The target is a 3-hydroxyisobutyrate dehydrogenase-like NAD-binding domain-containing protein from an Alphaproteobacteria bacterium, possibly just one domain of it.

Target sequence: MGNLQHVGPVGAGHAMKALNNYVSAAGLLASFQALATAKDAGISPETFIKVINSSTGRNNTTEVKLEKFVLPETFNSGFALQLMAKDVNIARELIETAGYTTPVTPALAACLDSAVSALGQEADHTALYSYVTDKPDAESLDK

Its site combined helices and loops bearing charged, polar and hydrophobic side chains. The binder was an antibody Fv with heavy (HC) and light (LC) chains.

Starting design: VH: QVQLLESGAVLARPGTSVKISCKASGFDVSDYAMHWVKQRPGQGLEWIGGNDPNLVLIMYDPKFQGRVTITADTSTSTVFMELSSLRSEDTAVYYCAREQNESLAYWGQGTLVTVSS VL: DIQMTQSPSSLSASVGDRVTITCKASQDIHKYLSWYQQKPEKAPKSLIYYTNNLLDGVPSRFSGSGSGTDYTLTISSLQPEDFATYYCLQFFDVLRTFGGGTKVEIK

Modelled complex:
Amino acid sequence: MGNLQHVGPVGAGHAMKALNNYVSAAGLLASFQALATAKDAGISPETFIKVINSSTGRNNTTEVKLEKFVLPETFNSGFALQLMAKDVNIARELIETAGYTTPVTPALAACLDSAVSALGQEADHTALYSYVTDKPDAESLDK
Amino acid sequence: QVQLLESGAVLARPGTSVKISCKASGFDVSDYAMHWVKQRPGQGLEWIGGNDPNLVLIMYDPKFQGRVTITADTSTSTVFMELSSLRSEDTAVYYCAREQNESLAYWGQGTLVTVSS
Amino acid sequence: DIQMTQSPSSLSASVGDRVTITCKASQDIHKYLSWYQQKPEKAPKSLIYYTNNLLDGVPSRFSGSGSGTDYTLTISSLQPEDFATYYCLQFFDVLRTFGGGTKVEIK
């Protein structure tokens, strides 16, 4: 009976997985941008993690992934970015079919797809940090 | 290096229970989905169940629901599978496996459970 | 549950032959399919994840393809060490299911 108590009718487990990965990917991207910005502002990664994990911005990325995979620069969580991107695209389709459209959902999906193209099909999802922190040349921005 | 070391072979009587351990090294067991797979002599692979740290859930194939319990002890880096009310068809090799990239990338050596009639 | 139908159940082939093994899912699994090799009395070994991505150390003669419900493992030039049983596994649903297996025997 315990397994038959999954989250709903047949297929609901797939929907829950995709929706969880959508939420997780949003937190991942936002946390990477925030950490990079904090570092540029002179906030140590250790201080960033301590403060945000005691605050309302805490999420799986800030509680687990930054210390284990990002700060050591190992990027070896065991979950490929291309798989996260495909789950996010599945979640986008579910959300749009249900009628809960926002600019955020397609923008996140597009960002992950672009990151997969830039980093390669075998990149770990935590390597998204490298994509986020790859700043354009200041000279190139004047174009 | 990633290693999964399972407990030794078990000879059990019908109606009893068995608890198989899978000791993990080279990674934090709380960070990865761990799965259990059954293989009866001369037959194919059958997924029993697994945990998913992303969903914080343990899922079981309906064929095993009610008789199987998967647990973990993060302090010893060990995952367990307990199978109750043993029957002759439970005679099999039981593998633990670690998920990576939504595949079972690392496997234990297997634990033979023999249920004597 | 998603049912996985694997064919053939067995085959015999010579060294150098091209071998093709198929898995058919009872519904669209969106390429969430992995392939495994198992030699007698050994634990399975993962070969391919997400339809066509080879794991490190897997020889390039192995390849995967497919979409929707139909998936294929190909060994382009069979080698003596490829004698084994091969399984597919769908990872689309939280309830994972294996195919029935294909035993490859080398003549």
């Amino acid at each position: 009976m315990g397994n038959l108590q999954h989250v709903g009718p047949v297929g609901a487990g797939h929907a829950m997985k995709a929706l969880n990965n959508y939420v997780s990917a949003a937190g991942l991207l936002a946390s990477f941008q925030a950490l990079a910005t904090a570092k540029d502002a002179g906030i140590s990664p250790e201080t960033f993690i301590k403060v945000i994990n005691s605050s309302t911005g805490r999420n799986n990325t800030t509680e687990v992934k930054l210390e284990k995979f990002v700060l050591p620069e190992t990027f070896n969580s065991g979950f490929a970015l291309q798989l996260m991107a495909k789950d996010v695209n599945i979640a986008r389709e579910l959300i749009e079919t249900a009628g809960y459209t926002t600019p955020v959902t397609p923008a996140l999906a597009a960002c992950l797809d672009s990151a997969v193209s830039a980093l390669g099909q075998e990149a770990d999802h935590t390597a998204l940090y490298s994509y986020v922190t790859d700043k354009p040349d200041a000279e190139s921005l004047d174009k | 290096q990633v290693q999964l070391l399972e407990s030794g072979a078990v000879l059990a009587r019908p109606g009893t229970s068995v608890k198989i351990s899978c000791k993990a090294s080279g990674f934090d067991v709380s960070d990865y989905a761990m799965h259990w797979v059954k293989q009866r002599p001369g037959q194919g692979l059958e997924w029993i169940g697994g945990n998913d740290p992303n969903l914080v859930l343990i899922m079981y194939d309906p064929k095993f629901q009610g008789r199987v319990t998967i647990t973990a002890d993060t302090s010893t880096s060990t995952v367990f599978m307990e199978l109750s009310s043993l029957r002759s068809e439970d005679t099999a090799v039981y593998y633990c496996a670690r998920e990576q990239n939504e595949s079972l990338a690392y496997w234990g050596q297997g634990t033979l459970v023999t249920v004597s009639s | 549950d998603i049912q996985m139908t694997q064919s053939p159940s067995s085959l015999s082939a010579s060294v150098g032959d091209r071998v093709t093994i198929t898995c058919k899912a009872s519904q669209d699994i969106h390429k969430y399919l992995s392939w495994y090799q198992q030699k007698p009395e050994k634990a399975p070994k993962s070969l391919i994840y997400y339809t066509n991505n080879l794991l490190d150390g897997v020889p390039s003669r192995f390849s995967g393809s497919g979409s929707g419900t139909d998936y294929t493992l190909t060994i382009s030039s069979l080698q003596p060490e490829d004698f084994a049983t091969y399984y597919c596994l769908q990872f689309f649903d939280v309830l994972r299911t294996f195919g029935g297996g294909t035993k490859v025997e080398i003549k």

Every structure and every judgment about binding here came from computation, not experiment. Numbering is sequential along each chain; binder residues carry HC or LC, and unprefixed residues belong to the target.

In the starting model, the third HC loop lay along G78 to A80 and reached K17 and L83, while HC D28 and HC D31 paired with K68. The LC met G13, H14 and the helix spanning Q82 to I90. Each trial applied its swaps to the incumbent, the best design so far, and was judged against it.

Trial 1, LC N53T, ranked about level with the incumbent and was not kept. The asparagine had hydrogen-bonded to Q82, whereas threonine only grazed Q82 and E122. HC L55 lost M16, but HC L57 and HC I58 picked up the target's N-terminus, so the changes may have cancelled out.

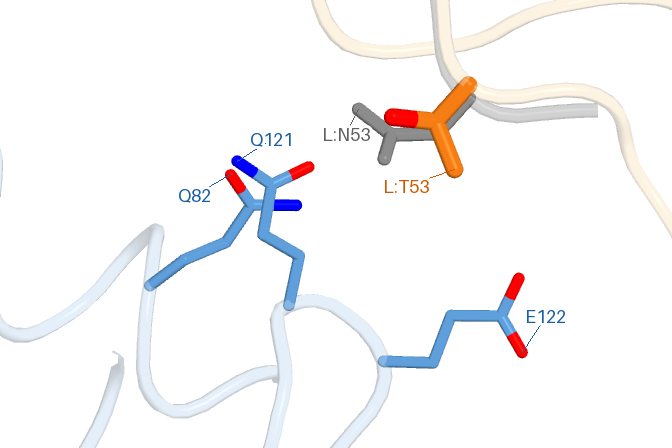
LC N53T beside Q82, Q121 and E122, with the old side chain gray, the new one orange and target residues blue. Here and below, any dashes link polar atoms that lie close in one sampled model; only those that persist from model to model count as bonds in the text.

In trial 2, HC Q100N was favored by the calculation and carried forward. Both amides rested against G78, but the binder's pose shifted. Asparagine is a methylene shorter and may have let the loop settle more comfortably, though the contact itself did not explain the gain.

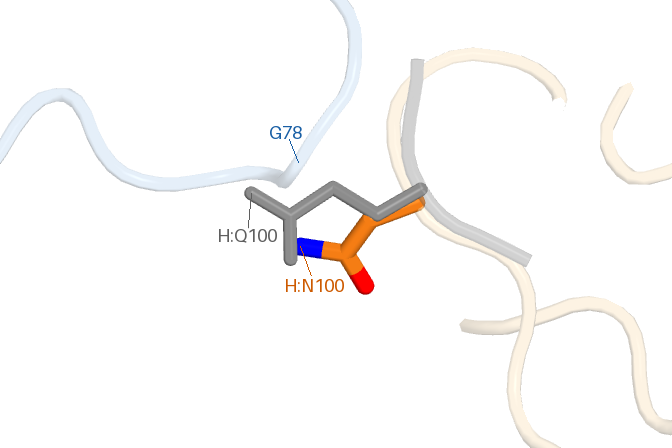
HC Q100N next to G78.

Trial 3 combined LC Y50A + LC V94L and ranked higher, so both swaps entered the incumbent. The tyrosine had lain against Q82, L83 and K86, while alanine only brushed the latter two. Leucine kept valine's contact with G13, and HC L55 gained K17. Less crowding at the helix or a fuller fit at G13 could have helped, but neither swap was tested alone.

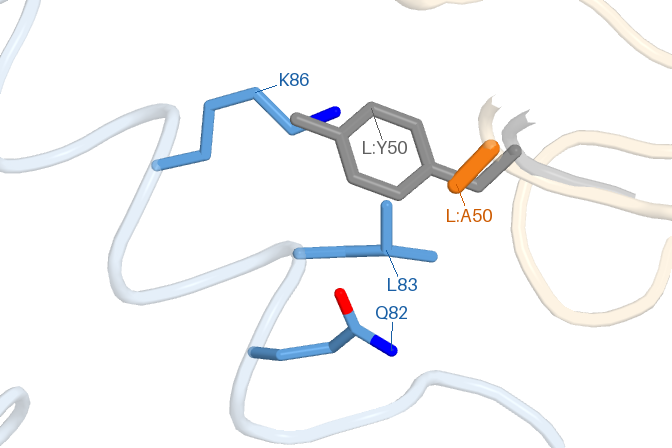
LC Y50A facing Q82, L83 and K86.

LC A50W, in trial 4, ranked far worse and was discarded. Tryptophan pressed on L83 and K86, which alanine had scarcely reached, but HC L55 lost M16 and LC F92 lost its backbone hydrogen bond to H14. A large ring here probably displaced other parts of the interface, a reading consistent with trial 3.

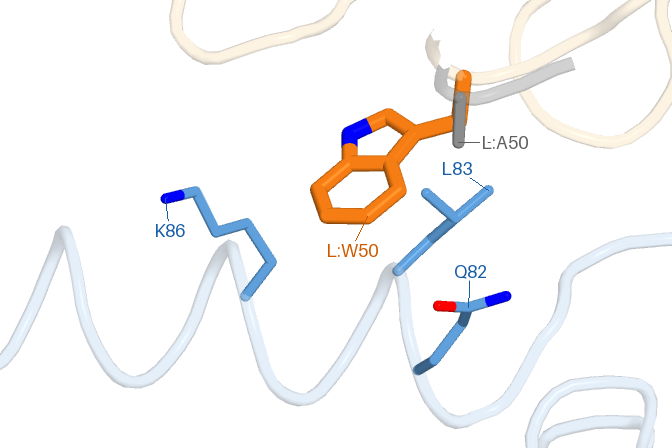
LC A50W facing Q82, L83 and K86.

With HC E102Y, trial 5 produced a better predicted binder and a new incumbent. Glutamate had formed a salt bridge with K17 and touched F79, but it sat near the like charge of D87. Tyrosine nestled among K17, F79, L83 and D87 and hydrogen-bonded to N21 and D87, while LC H30 gained a backbone hydrogen bond to K86. A neutral ring with a polar tip apparently suited this mixed pocket better than an acid did.

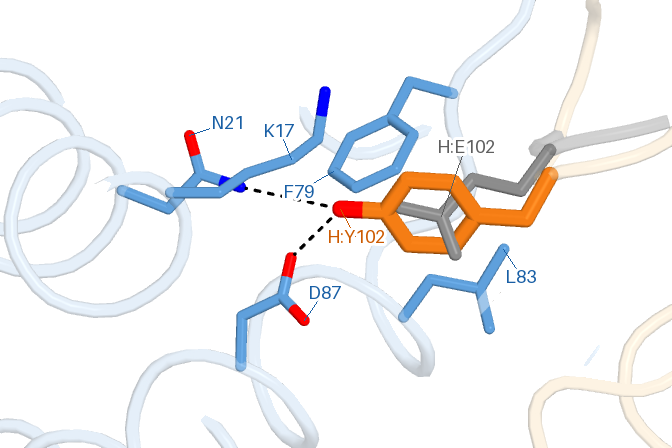
HC E102Y among K17, N21, F79, L83 and D87.

The calculation disfavored LC Y32G in trial 6, and the tyrosine stayed. Its ring had covered K86 and I90 while it hydrogen-bonded to D87; glycine made no lasting contact. LC Y49 also lost L83. New contacts elsewhere, including LC H30 on I90, evidently could not replace a side chain that supplied both packing and polar recognition.

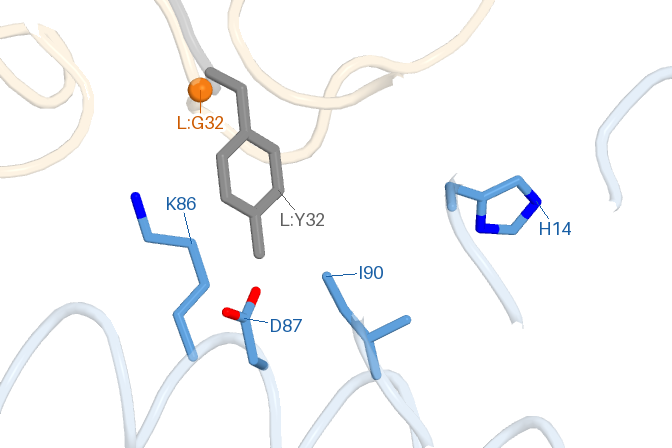
LC Y32G with H14, K86, D87 and I90.

Trial 7, HC I58M, left the ranking essentially unchanged, and the incumbent stood. Isoleucine had skimmed N3, and methionine skimmed G2, N3 and L4. At this edge of the site, a longer and more flexible side chain seemed to find nothing firm to hold.

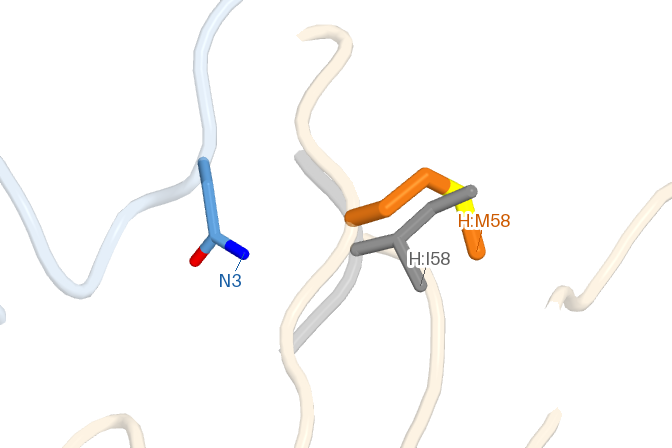
HC I58M near N3.

HC Y102H ranked lower in trial 8 and was dropped. Histidine preserved the packing with F79 and L83 and the hydrogen bond to D87. It gave up the bond to N21 and the packing with K17 and D87, suggesting that the smaller ring could not span the pocket.

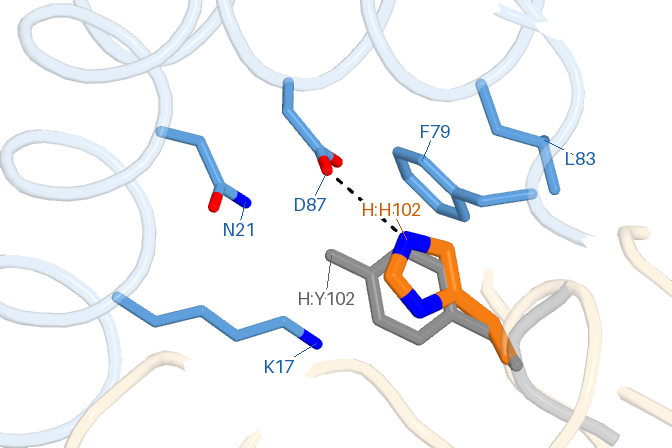
HC Y102H among K17, N21, F79, L83 and D87.

Trial 9 repeated LC N53T, which now ranked better and was adopted. This time threonine, like the asparagine before it, hydrogen-bonded to Q82. HC L57 settled onto Q5, HC I58 onto G2 and LC A50 onto L83, although HC D31 stopped packing against K68 and LC H30 lost its bond to K86. The swaps accepted since trial 1 may have positioned the loop so that a shorter polar side chain could reach Q82.

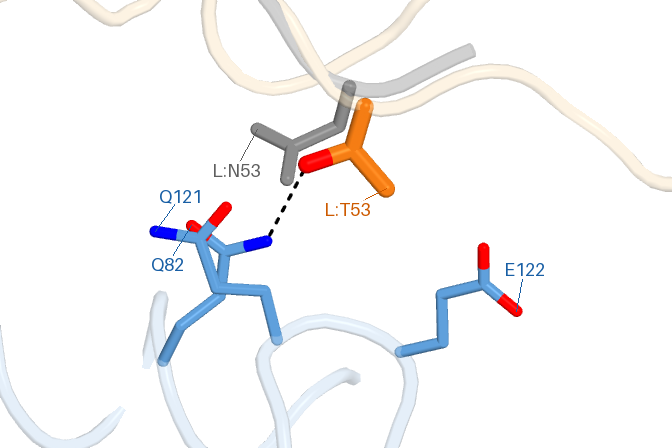
LC N53T beside Q82, Q121 and E122.

In trial 10, the reversion HC Y102E gave a poorer predicted binder and was not retained. Glutamate recovered its salt bridge with K17 and still touched F79 and L83, but it forfeited tyrosine's hydrogen bonds and again put negative charge near D87. HC D52 lost its own salt bridge with K17, and the contacts with G2 and Q5 disappeared. As in trial 5, pairing with K17 from this position seemed not to repay the cost.

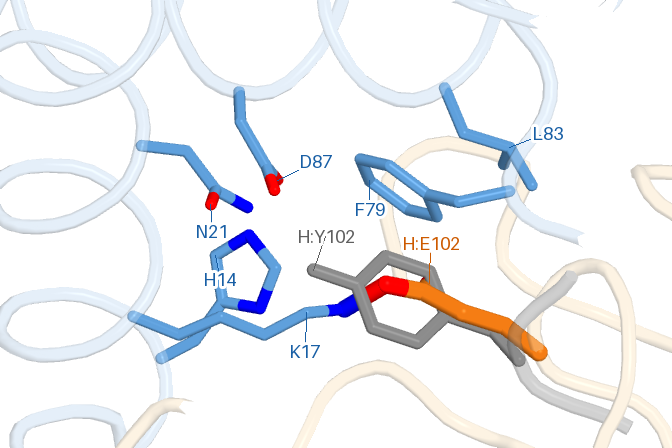
HC Y102E among H14, K17, N21, F79, L83 and D87.

The calculation showed no real preference for HC N101S in trial 11, so asparagine remained. Serine kept the main-chain hydrogen bond with G78 and the bond to the A80 backbone, exchanging contact with L83 for a further bond to the G78 backbone. Either small polar residue appeared able to engage this loop.

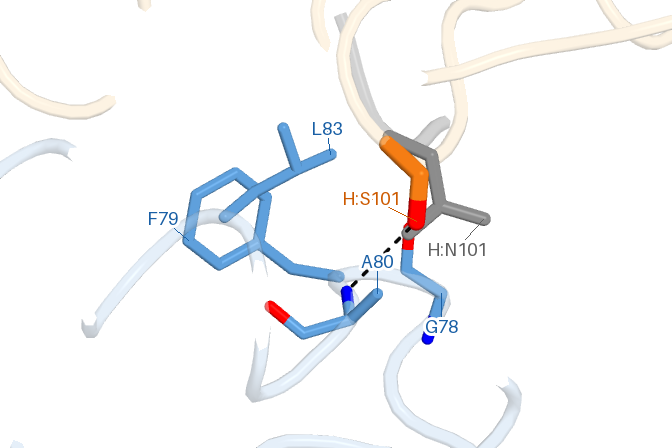
HC N101S along G78, F79, A80 and L83.

Trial 12, LC Y49L, was strongly disfavored by the calculation and set aside. This framework tyrosine had leaned on L83, whereas leucine held no stable contact with the target. LC A50 lost L83 too, while HC Y60 gained N3 and HC N101 gained F79. The ring's reach was probably needed to cover the hydrophobic surface of L83.

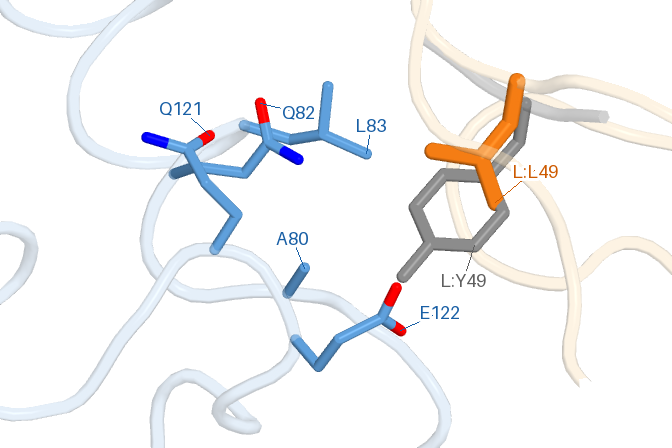
LC Y49L with A80, Q82, L83, Q121 and E122.

HC N100T + LC H30Y ranked worse in trial 13, and neither swap was kept. Threonine sat on G78 as asparagine had, and tyrosine reached I90 where histidine had only grazed K86. Meanwhile HC L57 lost Q5, HC I58 lost G2 and LC A50 lost L83. Those losses may have outweighed the new contact, but the effects of the two swaps could not be separated.

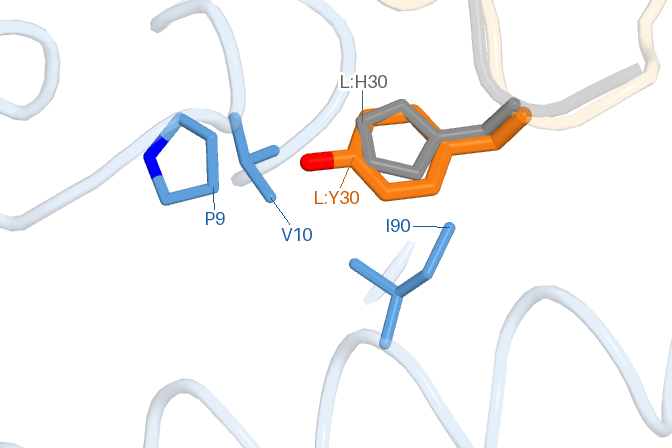
LC H30Y near P9, V10 and I90.

In trial 14, HC L55I ranked on a par with the incumbent, which stayed in place. Both isomers lay against K17 and N20, although HC I58 lost G2 after the swap. The position seemed tolerant of where the aliphatic side chain branched.

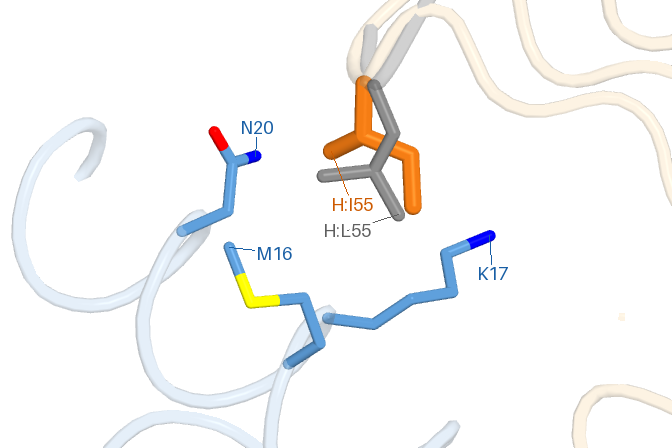
HC L55I beside M16, K17 and N20.

The best design overall was the incumbent from trial 9, carrying HC Q100N + HC E102Y + LC Y50A + LC N53T + LC V94L. It ranked far higher than the start, and its interface was predicted with confidence.

Final design: VH: QVQLLESGAVLARPGTSVKISCKASGFDVSDYAMHWVKQRPGQGLEWIGGNDPNLVLIMYDPKFQGRVTITADTSTSTVFMELSSLRSEDTAVYYCARENNYSLAYWGQGTLVTVSS VL: DIQMTQSPSSLSASVGDRVTITCKASQDIHKYLSWYQQKPEKAPKSLIYATNTLLDGVPSRFSGSGSGTDYTLTISSLQPEDFATYYCLQFFDLLRTFGGGTKVEIK

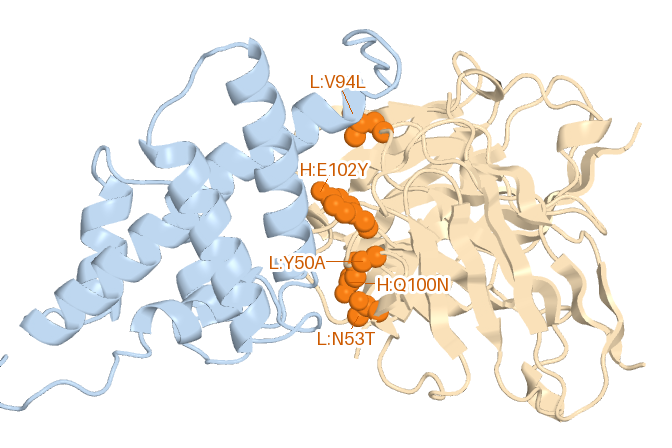
The final complex, with the target pale blue, the binder pale orange and side chains that differ from the start as orange spheres.

The predictions favored a binder that surrounded L83 and D87 with well-placed tyrosines. HC Y102 spanned the pocket from K17 and N21 to F79, L83 and D87. LC Y32 bonded to H14 and D87 while covering the helix out to I90, and framework LC Y49 shielded L83.

Around that core, the calculation preferred compact residues: asparagine at HC 100, asparagine or serine at HC 101 for the backbone of G78 and A80, and threonine at LC 53 for Q82 once the other swaps were present. LC A50 and LC L94 were favored as a pair. Leucine and isoleucine served equally at HC 55, as did isoleucine and methionine at HC 58. HC D28 and HC D31 paired with K68, and HC D52 with K17, though these acids were never varied.

The predictions argued against an acid or a shorter ring at HC 102, tryptophan at LC 50, and removing the ring at LC 32 or LC 49. Added bulk was favored where it met the target's chemistry while leaving the rest of the interface seated.